Target, holo-[acyl-carrier-protein] synthase from Fibrobacterota: MIKGIGTDVVEIQRIEKMISNYGDLFLKKVFTEQEMAFCNRMAFPAPHFAGRWAAKEAFYKALPVSCQQHSFWKSIEIIPGEDGRKPVVRIIDEKLKEVLKGESVSSVHVSISHERSICTAVVIIE

Starting binder, a nanobody of 125 residues: EVQLVESGGGLVQPGGSLRLSCAASGFAVRRFDVAWFRQAPGKEREGVSGIKSIVDLTYYADSVKGRFTISSDNAKNTVYLQMNSLRPEDTAVYYCARGGRGVYSGLNPEDYDYWGKGTLVTVSS

The site on the target is mostly helical. It includes the hydrophobic and aromatic residues I15, M18, Y22, L25, F26, V30, W53 and Y60, and the charged R14, K29, K56 and E57. A strand adds V10 and E11, and a loop adds Q69, S71, F72 and W73. Numbering runs sequentially along each chain and follows no antibody scheme.

All structures and outcomes here are computed predictions, and none has been measured. Each trial mutates the parent, meaning the best design so far, and is compared with it.

## Trial 1: positions 31 and 52

Binder R31, in CDR1, hydrogen-bonds to the backbone of target S71 and rests on F72. Binder K52, in CDR2, lies against target M18 and Y22. What follows from R to Y at position 31 and K to M at position 52?

Result: The modelled interface deteriorates, and the parent is kept. The variant has no reliable pose. Each mutation removes a positive charge, but their effects cannot be separated.

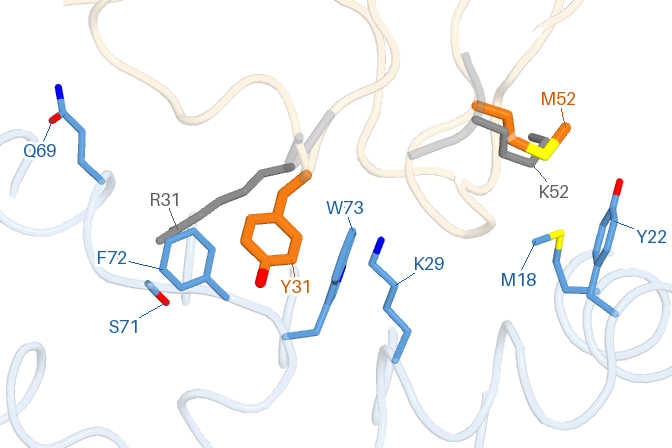
R31Y and K52M near target M18, Y22, S71 and F72, with old side chains gray, new ones orange and target residues blue. The close-ups each come from a single predicted structure, whose polar contacts are dashed; the discussion ignores those that don't recur across predictions.

## Trial 2: positions 30 and 31

In CDR1, binder R30 and R31 both touch target F72, and R31 also bonds to the S71 backbone. What do R to N at position 30 and R to H at position 31 do?

Result: The modelled interface holds steady, so the parent stays. Binder N30 only grazes target K29, F72 and W73, while H31 reproduces the arginine's hydrogen bond and packing. Neither contact appears to require arginine specifically.

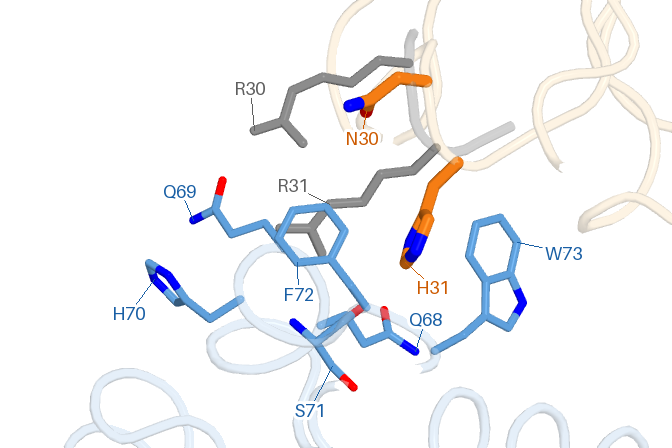
R30N and R31H beside target S71, F72 and W73.

## Trial 3: positions 52 and 105

Binder K52 leans on target M18 and Y22, whereas S105, in CDR3, has no lasting contact. How does the design respond to K to A at position 52 and S to G at position 105?

Result: The mutations are dropped because the modelled interface deteriorates, leaving the pose uncertain. Alanine may give up useful packing, or glycine may loosen CDR3. K52 is also replaced in trial 1, which suggests it matters without proving it.

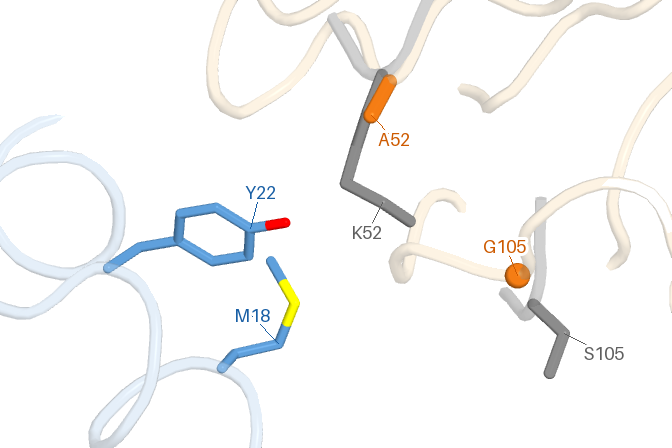
The K52A and S105G variant, shown with target M18 and Y22.

## Trial 4: position 53

Binder S53, in CDR2, hydrogen-bonds through its backbone to target K29. What is the effect of S to D at position 53?

Result: The modelled interface deteriorates sharply, with no dependable pose, and the parent stands. Aspartate might seem a natural partner for lysine, so the contacts do not explain this. Its charge could be costly to shield from water, or could disturb the loop.

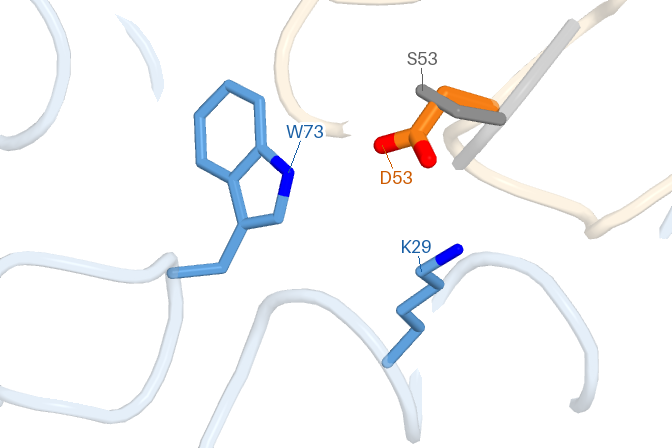
S53D near target K29 and W73.

## Trial 5: position 31

Binder R31 touches target F72 and the backbone of S71. What happens when its charge is reversed by R to E at position 31?

Result: There is no real change in the modelled interface, and the parent remains. Binder E31 keeps the F72 packing but loses the hydrogen bond. Elsewhere, binder Y104 gains contact with target V10 and a hydrogen bond to the E11 backbone, which may compensate. Positive charge seems dispensable here.

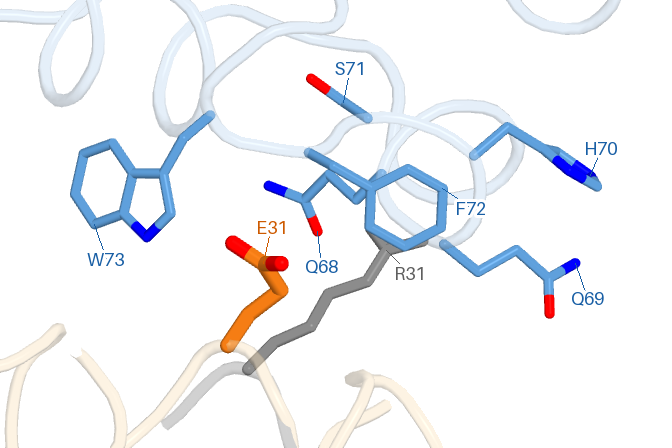
R31E alongside target S71, F72 and W73.

## Trial 6: position 102

Binder G102, in CDR3, just brushes target W53. What comes of G to E at position 102?

Result: The modelled interface deteriorates and the variant cannot be placed with confidence, so glycine stays. A long side chain may not fit, and its negative charge could be repelled by nearby target D8 and E57.

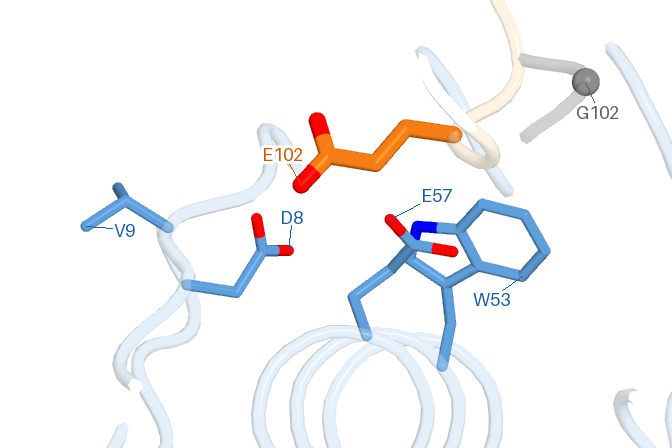
G102E laid onto the parent's pose, near target D8, V9, W53 and E57.

## Trial 7: positions 56 and 102

Binder D56, in CDR2, forms a salt bridge with target K29, and G102 sits lightly against target W53. How do D to Y at position 56 and G to M at position 102 fare?

Result: With this pair the modelled interface deteriorates, and no convincing pose emerges. The parent is retained. Tyrosine cannot form the salt bridge, and methionine, like glutamate, may be too long for position 102. Either could be responsible.

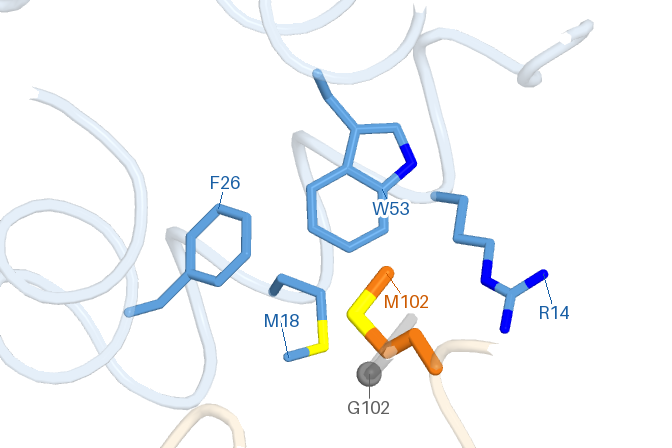
G102M among target R14, M18, F26 and W53.

## Trial 8: position 103

Binder V103, in CDR3, nestles against target R14, M18 and W53. What does one extra carbon do in V to I at position 103?

Result: The modelled interface improves, and the I103 variant becomes the parent. Isoleucine touches the same residues and probably fills the largely nonpolar space between them more completely. Other contacts shift too: binder R101 loses its salt bridge with target E57 and gains a hydrogen bond to the V9 backbone, while binder K52 leaves target M18.

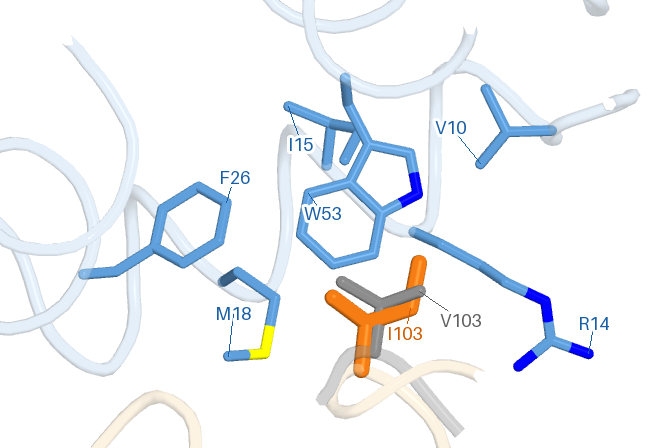
V103I against target R14, I15, M18 and W53.

## Trial 9: positions 30 and 101

Binder R30 rests on target F72. In CDR3, binder R101 now forms a salt bridge with target D8 and bonds to the V9 backbone, but lies close to the like-charged K61. What results from R to S at position 30 and R to Y at position 101?

Result: The modelled interface is essentially unchanged, and the parent is kept. Binder S30 skims target F72 and W73, and Y101 lies against K61. Relief from repulsion may offset the lost polar bonds.

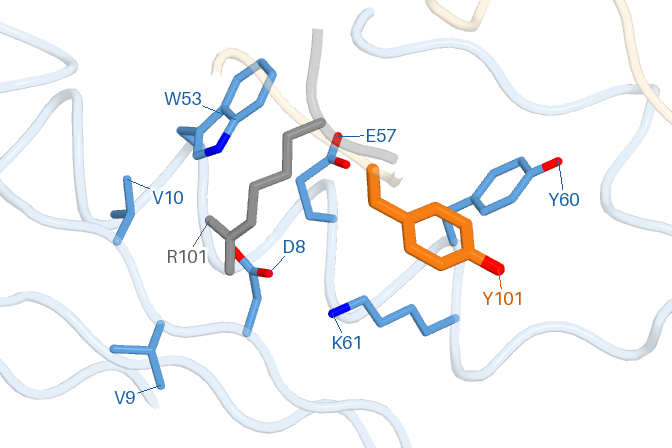
R101Y near target D8, V9, E57 and K61.

## Trial 10: position 28

Binder A28, in CDR1, touches target F72. What does the longer, charged side chain bring in A to R at position 28?

Result: R28 is carried forward, as the modelled interface improves. It keeps the contact with target F72 and also reaches Q69. Arginine can lie along an aromatic ring while its charged tip stays near water, so broader coverage of this loop is a plausible reason.

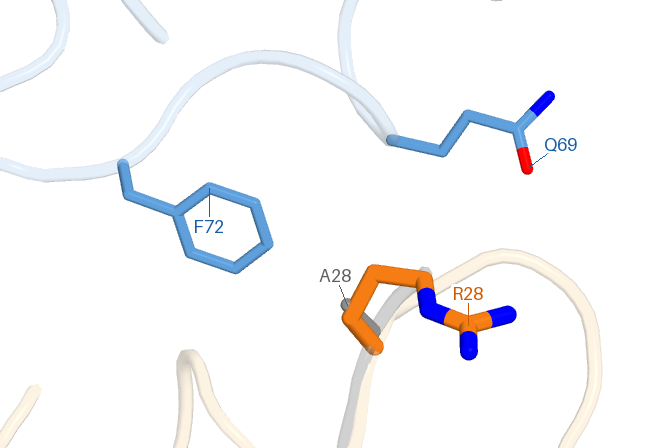
A28R beside target Q69 and F72.

## Trial 11: positions 101 and 102

In this parent, binder R101 pairs with target D8, touches E57 and remains near K61, while G102 grazes target M18. What follows from R to S at position 101 and G to S at position 102?

Result: The modelled interface improves, and both serines enter the parent. Binder S101 makes only faint contact with target W53, and S102 settles against W73. The gain could come from removing the charge near K61, from the new packing, or from both. Serine may fit at 102 where longer residues struggle, although neither mutation is tested alone.

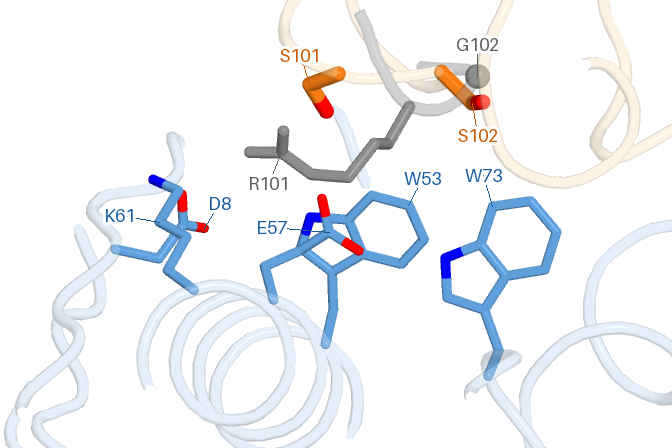
R101S and G102S with target D8, W53, E57, K61 and W73.

## Trial 12: positions 30 and 53

Binder R30 lies on target F72, and the backbone of binder S53 bonds to target K29. What happens with R to M at position 30 and S to W at position 53?

Result: The modelled interface stays about level, so neither is adopted. Binder M30 still covers target F72, and the new tryptophan preserves the backbone bond to K29. Since so large a residue is accepted, bulk is unlikely to explain the aspartate outcome in trial 4.

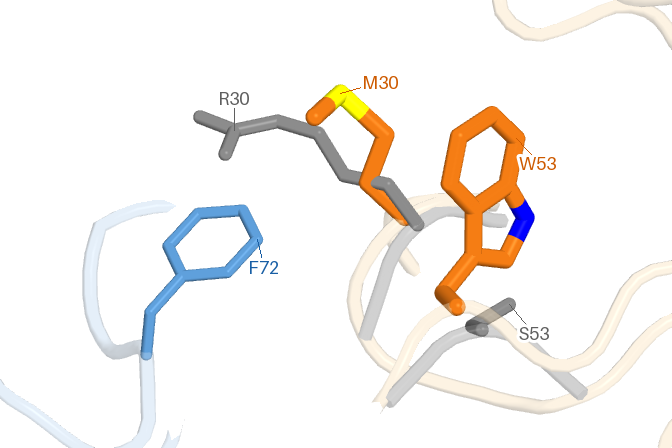
The R30M and S53W variant, shown with target F72.

## Trial 13: positions 54 and 110

Binder I54, in CDR2, sits among target F26, V30, W53 and W73. Binder E110, in CDR3, makes no persistent contact. What is the effect of I to V at position 54 and E to R at position 110?

Result: Together they improve the modelled interface and give a new parent. Binder V54 keeps the aromatic contacts and lets go of target V30, while R110 also stays clear of the target. Valine may sit more comfortably in the pocket, or the charge reversal may act indirectly.

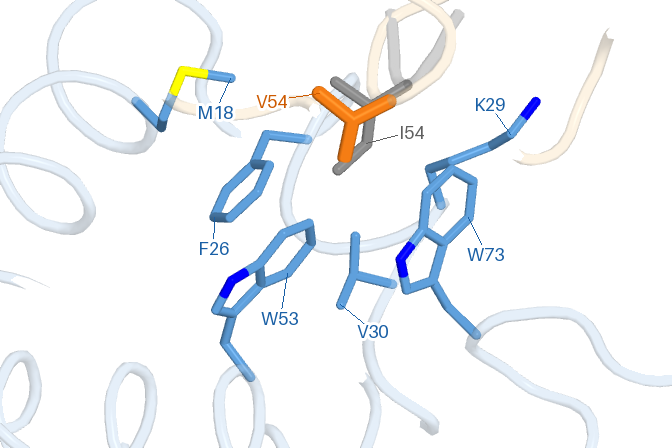
I54V among target F26, V30, W53 and W73.

## Trial 14: position 55

Binder V55, in CDR2, fits against target Y22, L25 and F26. How does the design take V to M at position 55?

Result: The modelled interface deteriorates markedly, and valine stays. Binder M55 keeps those contacts and adds target M18, and binder S102 gains a hydrogen bond to target R14. These additions do not explain the decline. Perhaps a compact, branched side chain seats the loop better than a long, flexible one.

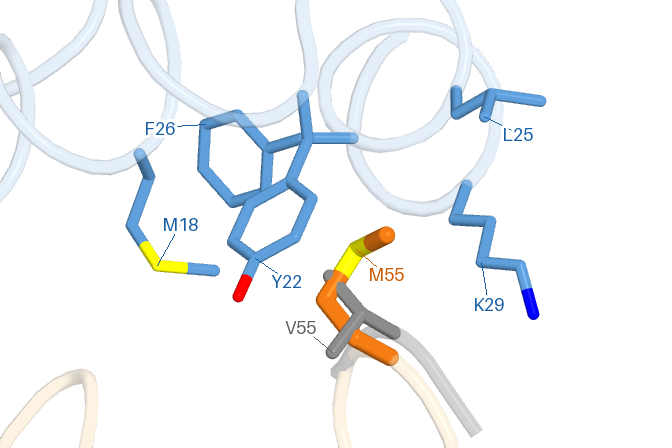
V55M against target M18, Y22, L25 and F26.

## Trial 15: positions 30 and 54

Binder R30 contacts target F72, and V54 contacts target F26, W53 and W73. What comes of R to S at position 30 with V to I at position 54?

Result: The parent is kept, since the modelled interface deteriorates. Binder S30 only brushes target F72 and W73, and I54 regains target V30. S30 is tolerated in trial 9, so this outcome and trial 13 point toward a preference for valine at 54, though no trial isolates it.

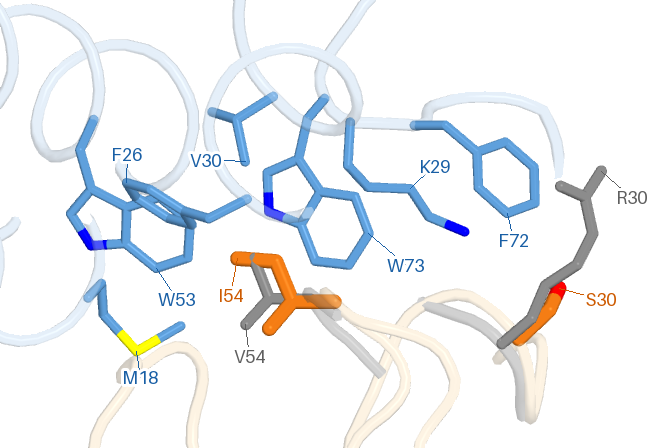
R30S and V54I near target F26, V30, W53, F72 and W73.

## Trial 16: position 26

Binder G26, in CDR1, has no sustained contact with the target. What does G to Y at position 26 do?

Result: The modelled interface neither improves nor deteriorates appreciably, and glycine stays. Binder Y26 makes glancing contact with target Y60 and V65, probably too little to matter.

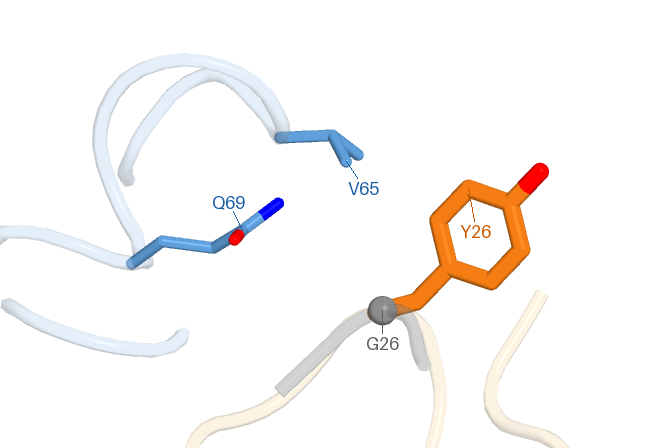
G26Y near target V65 and Q69.

## The best design

The design from trial 13 is best overall: EVQLVESGGGLVQPGGSLRLSCAASGFRVRRFDVAWFRQAPGKEREGVSGIKSVVDLTYYADSVKGRFTISSDNAKNTVYLQMNSLRPEDTAVYYCARGGSSIYSGLNPRDYDYWGKGTLVTVSS

It carries A to R at position 28, I to V at 54, R to S at 101, G to S at 102, V to I at 103 and E to R at 110. Its modelled interface is confidently predicted and greatly improved over the start.

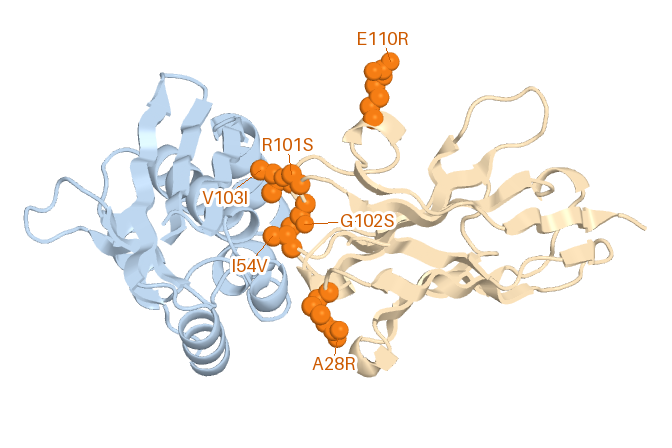
The whole final complex, with the target pale blue, the binder pale orange and side chains that differ from the start as orange spheres.

## What the predictions favor

The predictions favor closely fitted, branched hydrophobic residues at the center. Binder V54 meets target F26, W53 and W73, binder V55 meets Y22, L25 and F26, and binder I103 meets I15, M18 and W53. Around them, binder L57 covers target Y22, binder D56 pairs with K29, and binder Y104 rests on R14 and bonds to the E11 backbone.

In CDR1, a long side chain such as arginine is favored at 28, spanning target Q69 and F72. Binder F32 covers target Y60, and R31 ends up paired with target E57 while touching Y60, F72 and W73. Positions 30 and 31 nevertheless accept several replacements. In CDR3, small polar residues at 101 and 102 are favored as a pair.

The predictions argue against aspartate at binder position 53, methionine at 55 and glutamate at 102. With less certainty, they discourage other long residues at 102 and replacing binder K52 or D56. Fit appears to matter more than reach, since a side chain that touches more of this target can still give a poorer modelled interface.